# Fitting a minibinder to a winged helix-turn-helix regulator

The surface this binder covers is mostly helical, with a few loop residues and a little strand, and it mixes leucines and aromatic rings with charged side chains. It belongs to a winged helix-turn-helix transcriptional regulator from Pseudomonadota.

Target sequence: MASETRLAILRMLAKPGERFAGQWSADPGETGVCMTLIAEALGVSQPTTSRHLDLLRQAGFLTVRRHHKWSYCKRDEAAIADYLTWLAAELGQ

The binder is a miniprotein of 86 residues with three helices.

Starting sequence: SLAAIIAAVKQFLQGFLNRAKIRDSKSDAKEDAKKRKAEDAAIKRNKKNAREGYRLAKKGIKENPGVPESLKETFKRAEIIFKVLV

Structure prediction before any mutation:
């Protein structure tokens, strides 16, 4: 249930420059995507979104940085790639 | 037995790998609605299978102190991410 939302967050952040090209506050690819826009895209409250983002950050899938007065999220592509490579190796793929 | 524990860990990892894959949306056309329903059903089955594999692997490792340390380490690494994504 909640895990589907976290997967959706990872998917929407995969190509932030395309998906969030309308973000005016900062470059979505360079700085990251504002939590407000993520919450809007999910259709859930900002506190709920923040909880999902924090779980993804603790798992190592996202980095969060504060820029001016807003929080911006980026996928940690190296960490995600390392994890998928490791998993495939454990399965003999 | 050890073989049963290894099989449970592999079931858990395979189900998790299938769930962890991220793919782009394919088509908005109505003719693809049946395909999307089939994909949604497969995703739900993969989640259920991963959870069952996790349960069996965790139980097996707990009940069998002779499990190799490398297998325990593999399980521990996957468990951290499983709790977030499954």
């Amino acid at each position: 249930m909640a895990s589907e939302t976290r997967l959706a967050i990872l998917r929407m952040l995969a190509k932030p420059g395309e998906r969030f090209a309308g973000q005016w506050s900062a470059d979505p690819g360079e700085t990251g995507v504002c939590m407000t826009l993520i919450a809007e895209a999910l259709g859930v409250s900002q506190p709920t979104t923040s909880r999902h983002l924090d779980l993804l950050r603790q798992a190592g899938f996202l980095t969060v940085r504060r820029h001016h007065k807003w929080s911006y999220c980026k996928r940690d592509e190296a960490a995600i790639a390392d994890y998928l490579t490791w998993l495939a190796a454990e399965l003999g793929q | 037995s050890l073989a049963a524990i290894i099989a449970a860990v592999k079931q858990f990892l395979q189900g998790f790998l299938n769930r962890a894959k991220i793919r782009d949306s394919k088509s908005d056309a109505k003719e693809d609605a049946k395909k999307r329903k089939a994909e949604d059903a497969a995703i739900k089955r993969n989640k259920k299978n991963a959870r069952e594999g996790y349960r069996l692997a965790k139980k097996g490792i707990k009940e069998n102190p002779g499990v190799p340390e490398s297998l325990k380490e593999t399980f521990k690494r996957a468990e951290i991410i499983f709790k977030v994504l499954v």

Every structure and outcome here is a computational prediction, and none comes from an assay. Each mutant is made from, and compared with, the best design so far, called the template. Changes always refer to the binder, and target residues are labelled as such.

## F16I and V84E

Putting isoleucine in place of Phe16 on helix 1 and glutamate in place of Val84 on helix 3 gives a poorer predicted binder. Neither this mutant nor the starting design can be placed reliably on the target, so there are no contacts to explain the result. The starting design remains the template.

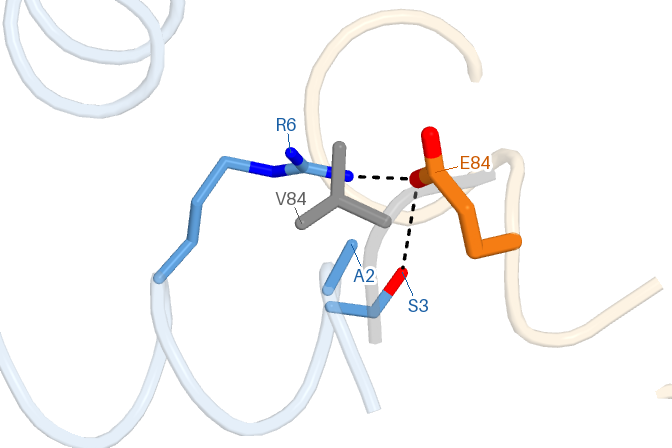
V84E near target Ala2, Ser3 and Arg6, with the old binder laid onto the new pose, the old side chain in gray, the new one in orange and target residues in blue. The close-ups each come from a single predicted structure, whose polar contacts are dashed; the text counts only contacts that most of the models share.

## R77Y and V86R

With tyrosine for Arg77 on helix 3 and arginine for the terminal Val86, the mutant is a poorer predicted binder. Its position on the target is again uncertain, and the effects of the two changes cannot be separated. Neither is kept.

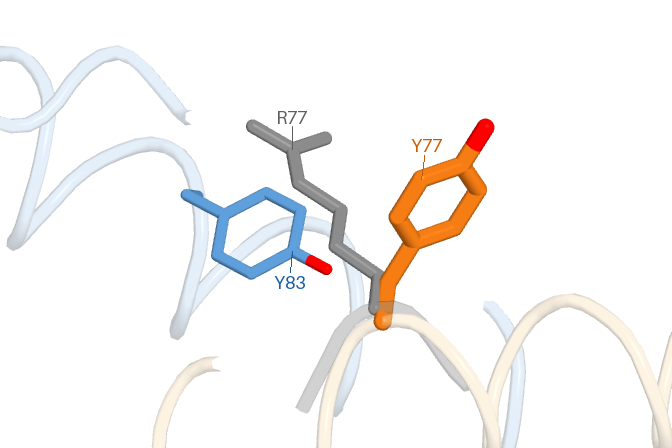
R77Y beside target Tyr83, with the old binder laid onto the new pose.

## A20L and D28S

A20L on helix 1, together with D28S in the following loop, makes a better predicted binder. The design now settles into a defined position, where Leu20 lightly brushes target Leu7, Arg11, Leu84 and Leu87. Ser28 makes no lasting contact.

A larger nonpolar side chain plausibly suits that leucine-rich patch, although the loop change could contribute indirectly. Both changes enter the template.

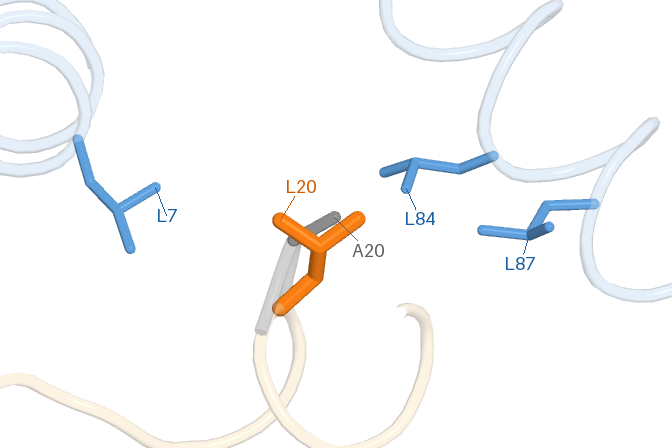
A20L among target Leu7, Leu84 and Leu87.

## L13I

Swapping Leu13 on helix 1 for isoleucine produces a much poorer predicted binder. In the template, Leu13 rests against target Leu87 and Leu91, whereas the mutant has no dependable placement at all.

The two side chains are the same size, but isoleucine branches closer to the backbone. That shape may fit the target's leucines badly or sit less comfortably in the helix. Leu13 stays.

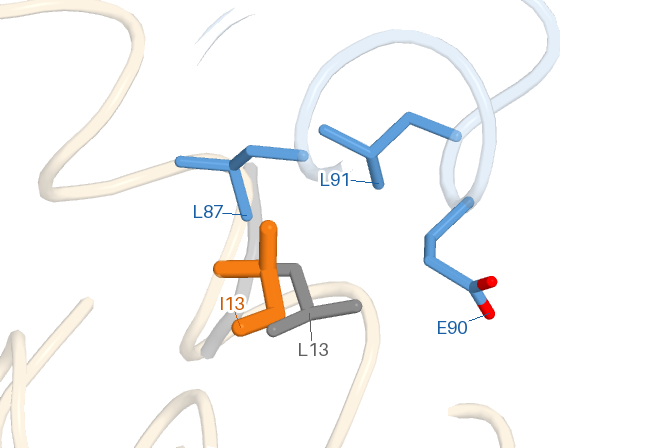
L13I near target Leu87, Glu90 and Leu91, with the mutant laid onto the earlier design's pose.

## D24A and I81K

The mutant carrying D24A on helix 1 and I81K on helix 3 is a better predicted binder. Asp24 has no consistent partner, while Ala24 lies against target Arg11. Ile81 touches target Ala59, Phe61 and Tyr83, and Lys81 keeps both aromatic contacts while hydrogen bonding to the backbone of that alanine.

Lysine may suit this site because its carbon chain can lie along the rings while its amino group reaches a carbonyl. Elsewhere, binder Lys10, Arg19 and Leu20 gain contacts with target Leu91, Leu7 and Tyr83, respectively, and Phe16 loses target Leu87. The improvement belongs to the pair, and both changes are carried forward.

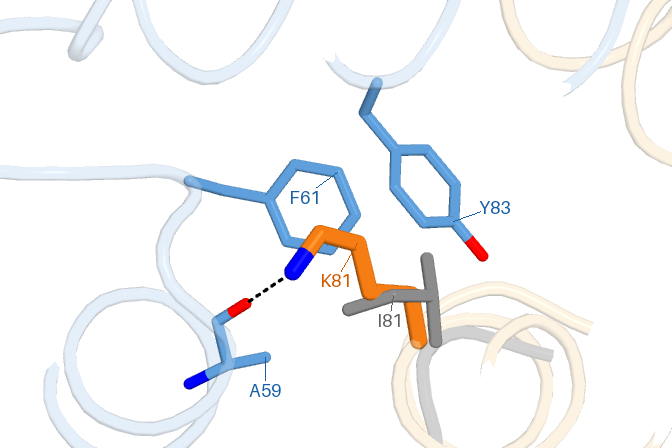
I81K with target Ala59, Phe61 and Tyr83.

## F16L and V84A

Trimming Phe16 to leucine and Val84 to alanine leaves a comparable predicted binder. Leu16 keeps the contact with target Tyr83 and adds target Leu87. Ala84 retains a backbone hydrogen bond to target Arg6 but no longer reaches the target's Leu56 and Ala59.

Gains and losses may cancel, or neither side chain may need its full size. The template is unchanged.

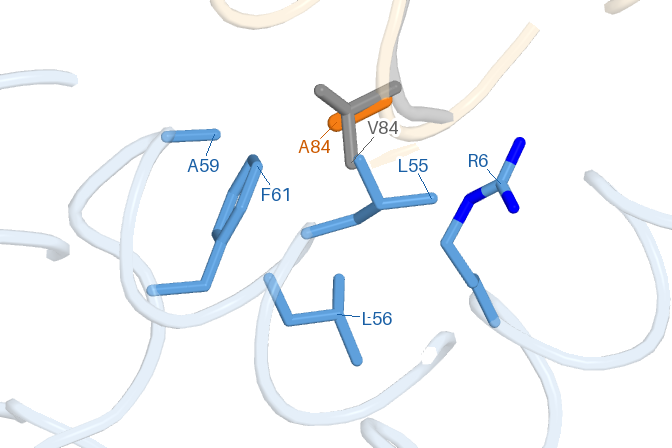
V84A facing target Arg6, Leu55, Leu56, Ala59 and Phe61.

## R77M

Methionine in place of Arg77 on helix 3 yields a poorer predicted binder. Either residue leans on target Trp86 and makes a backbone hydrogen bond to target Tyr83, so the local contacts do not explain the drop. Nearby, target Leu87 trades binder Leu13 for Phe16.

One possibility is that arginine's positive charge is useful beside the tryptophan ring. The template keeps Arg77.

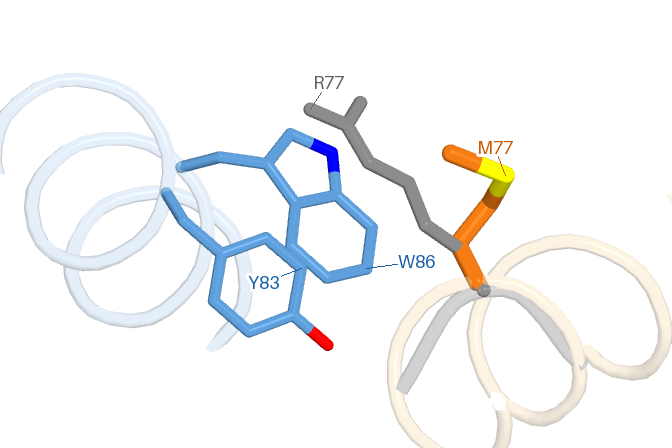
R77M beside target Tyr83 and Trp86.

## R19P and V84I

Combining R19P on helix 1 with V84I on helix 3 gives a much poorer predicted binder. In the template, Arg19 forms a salt bridge with target Glu4 and touches target Leu7, while Val84 sits against target Leu56 and Ala59. The mutant no longer docks in a reliable way.

Proline lacks the backbone NH that a helix needs, making it the natural suspect, but crowding by Ile84 cannot be excluded. Both changes are dropped.

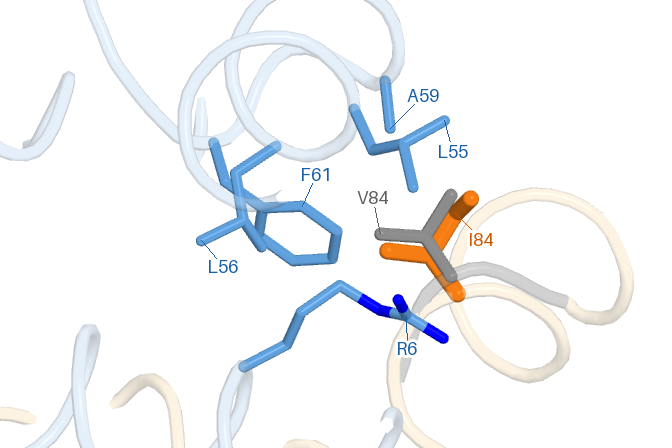
V84I near target Arg6, Leu55, Leu56, Ala59 and Phe61.

## K81Y

Tyrosine at position 81 on helix 3 makes a much poorer predicted binder. Like lysine, it contacts target Phe61 and Tyr83, but the hydrogen bond to the backbone of target Ala59 disappears. Binder Arg77 also loses its backbone hydrogen bond to target Tyr83, and Lys47 parts from target Glu4.

A bulky, rigid ring may shift how helix 3 sits, even among aromatic neighbours. Lys81 remains.

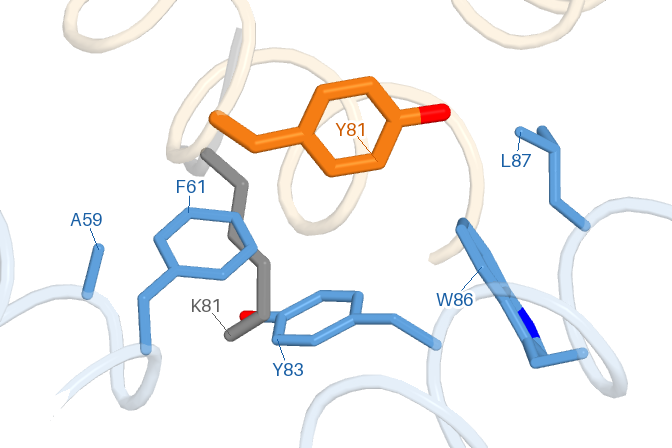
K81Y with target Ala59, Phe61, Tyr83, Trp86 and Leu87.

## K83L and V84A

With K83L and V84A near the end of helix 3, the mutant is about as good a predicted binder as the template. Position 83 only grazes target Arg6, whether lysine or leucine. Ala84 again gives up target Leu56 and Ala59 while holding its backbone hydrogen bond to target Arg6.

Alanine has now been tolerated in two different pairings, which suggests that valine's extra packing is dispensable. Neither change is adopted.

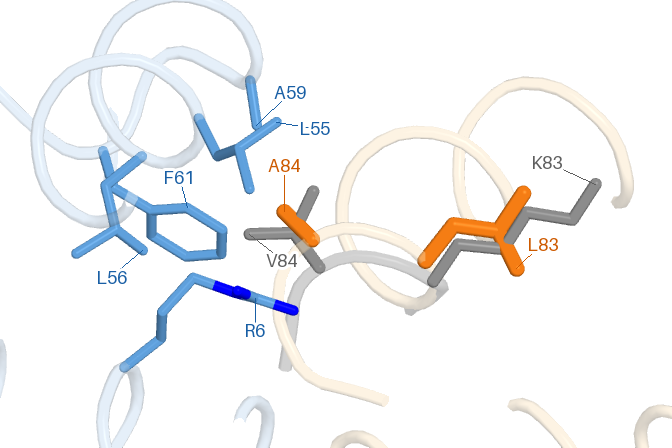
V84A and K83L near target Arg6, Leu55, Leu56, Ala59 and Phe61.

## R23I

Replacing Arg23 on helix 1 with isoleucine creates a much better predicted binder. Arg23 makes a backbone hydrogen bond to target Arg11 but holds its positive charge close to target Lys15. Ile23 instead nestles against target Leu7 and Leu10, and its backbone hydrogen bond goes to target Arg75. Binder Phe16 also regains target Leu87.

This single change probably helps in two ways, by removing a repulsion and by covering nonpolar surface. It joins the template.

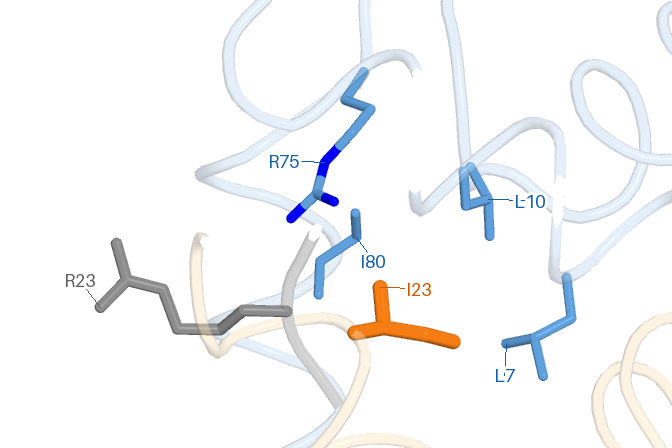
R23I with target Leu7, Leu10, Arg75 and Ile80, with the old binder laid onto the new pose.

## A24Y and K81E

A24Y on helix 1 and K81E on helix 3 together give neither a better nor a poorer predicted binder. Ala24 now only skims target Arg75 and Leu84, whereas Tyr24 reaches target Ile80. Glu81 stays against target Phe61 and Tyr83 and hydrogen bonds to that tyrosine instead of target Ala59. Binder Phe16 and Arg77 lose their links to the same tyrosine.

The hydrogen bonds lost with K81Y are missing here too, so their absence alone probably does not explain that drop, unless Tyr24 compensates. The template stays as it is.

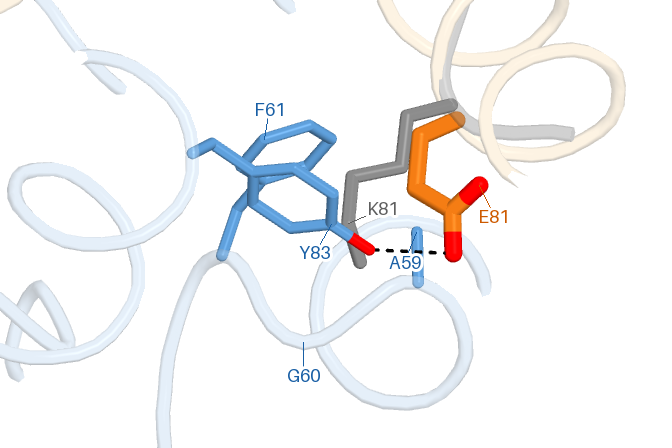
K81E beside target Ala59, Gly60, Phe61 and Tyr83.

## Q14H and L85Y

Histidine for Gln14 on helix 1, with tyrosine for Leu85 on helix 3, results in a much poorer predicted binder. His14 still touches target Leu91 but lacks glutamine's hydrogen bond to target Gln93. Tyr85 meets target Leu10 and Phe61, just as leucine does. Elsewhere, new backbone hydrogen bonds form, while Arg19 loses its salt bridge to target Glu4.

The cost could come from the missing glutamine bond, from a large polar ring in a nonpolar site, or from both. The pair is set aside.

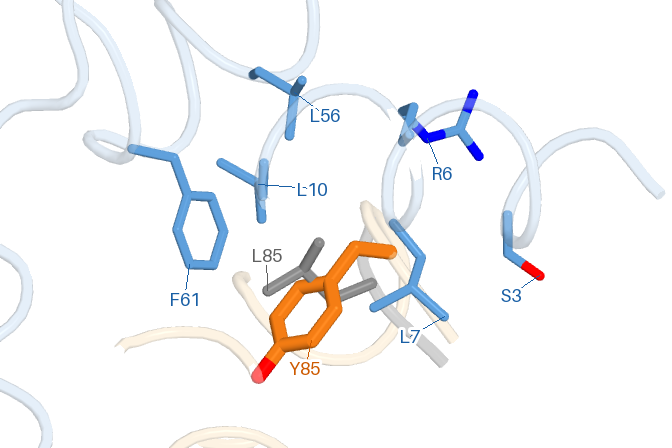
L85Y among target Ser3, Arg6, Leu7, Leu10, Leu56 and Phe61.

## E39R and I43T

On helix 2, E39R plus I43T is a poorer predicted binder. The salt bridge from Glu39 to target Arg11 gives way to two positive charges side by side. Ile43 lies against target Leu7 and Arg11, but the smaller, more polar threonine keeps no stable contact.

Either loss could account for the result, since the target's arginine offers both a charge to pair with and a carbon chain to cover. Glu39 and Ile43 stay.

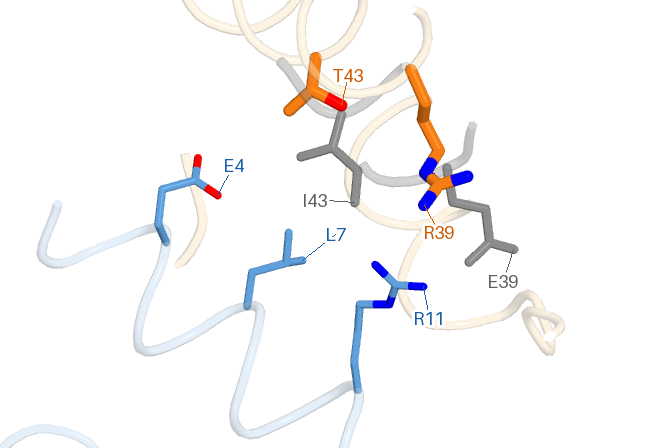
I43T and E39R near target Glu4, Leu7 and Arg11.

## R19I

Isoleucine in place of Arg19 on helix 1 gives a better predicted binder. Arginine's salt bridge to target Glu4 is lost, as is the one from binder Lys47, and Ile19 makes only glancing contact with target Leu7. Binder Ile23 gains a contact with target Arg11.

These contacts offer no clear explanation. Exposed salt bridges often contribute little, and giving these up may let helix 1 settle more favorably. Ile19 becomes part of the template.

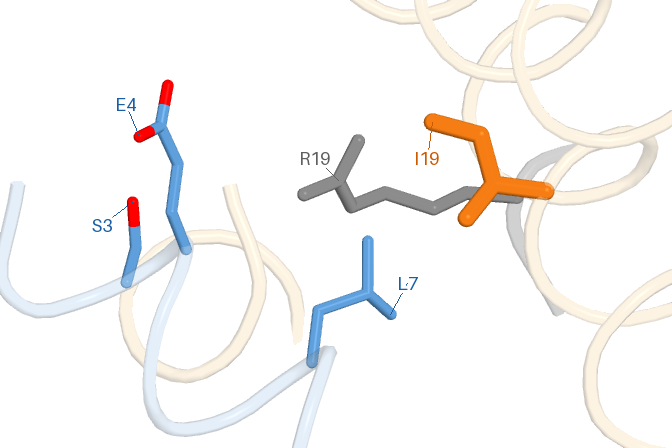
R19I beside target Ser3, Glu4 and Leu7.

## I19R and I43F

Restoring Arg19 while changing Ile43 on helix 2 to phenylalanine makes a much poorer predicted binder. Where Ile19 brushes target Leu7, the returning arginine finds no steady partner. Phe43 contacts target Leu7 rather than target Arg11, and that arginine also loses binder Ile23 and its salt bridge with Glu39.

Undoing R19I presumably explains part of the drop. Its size suggests that the phenylalanine adds a cost, perhaps by disturbing the residues around target Arg11. Neither change is kept.

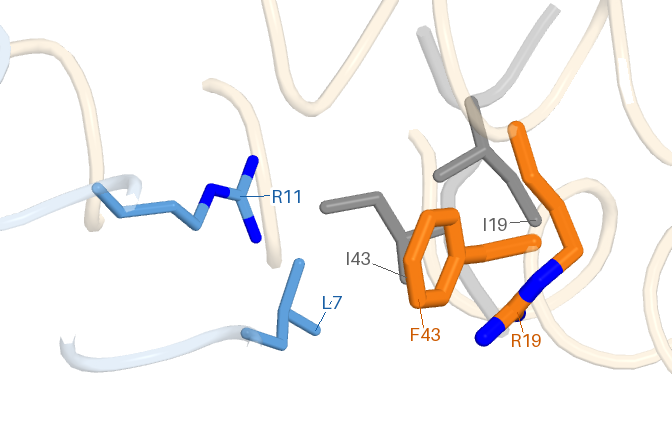
I43F and I19R with target Leu7 and Arg11.

## K47R

Exchanging Lys47 on helix 2 for arginine gives an essentially equivalent predicted binder. Lysine only just reaches target Glu4 and Leu7, while arginine lies against that glutamate and hydrogen bonds to target Ser3. Binder Ile19 and Ser28 also pick up packing against target Leu7 and Lys15, respectively.

Extra contacts do not automatically improve a prediction, and the template retains Lys47.

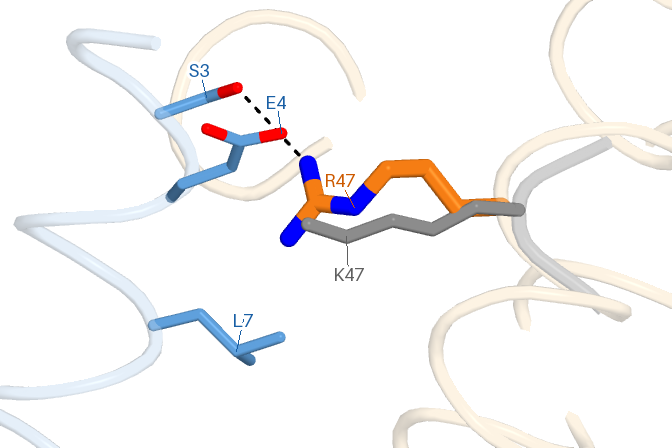
K47R near target Ser3, Glu4 and Leu7.

## The design with R19I, A20L, R23I, D24A, D28S and I81K

The best design of the series carries these six changes and is a much better predicted binder than the start, with a confidently modelled interface.

Final sequence: SLAAIIAAVKQFLQGFLNILKIIASKSSAKEDAKKRKAEDAAIKRNKKNAREGYRLAKKGIKENPGVPESLKETFKRAEIKFKVLV

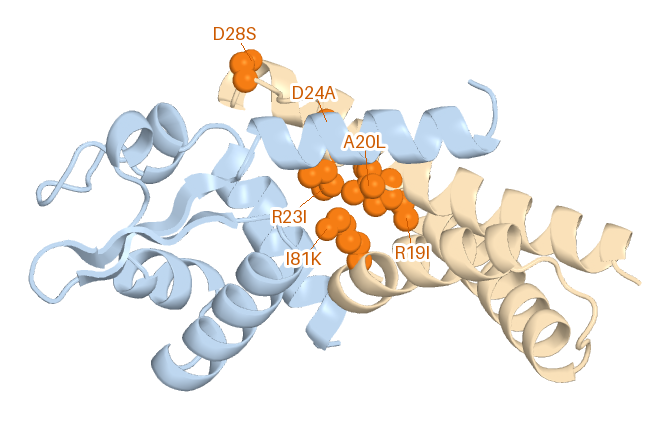
The whole final complex, with the target in pale blue, the binder in pale orange and the side chains that differ from the start as orange spheres.

## What this target wants from a binder

The predictions favor a nonpolar face on helix 1. Binder Leu13, Phe16, Leu17 and Leu20 cover the target's Tyr83, Leu84, Leu87, Ala88 and Leu91, while Ile23 reaches target Leu7, Leu10 and Arg11. Single changes support leucine over isoleucine at 13, and isoleucine over arginine at 19 and especially 23. Gln14 adds a hydrogen bond to target Gln93.

On helix 2, the favored arrangement surrounds target Arg11 with acidic Glu39 and Asp40 and aliphatic Ile43. On helix 3, it lays long, polar-tipped side chains across aromatic rings, with Arg77 on target Trp86 and Lys81 on target Phe61 and Tyr83. Leu85 covers target Leu7, Leu10 and Phe61, and position 84 appears to accept valine or alanine.

The predictions argue against a positive side chain at 23, methionine at 77 and tyrosine at 81. With less certainty, because these came in pairs, they also disfavor proline at 19, arginine at 39, and aromatic rings at 43 or 85.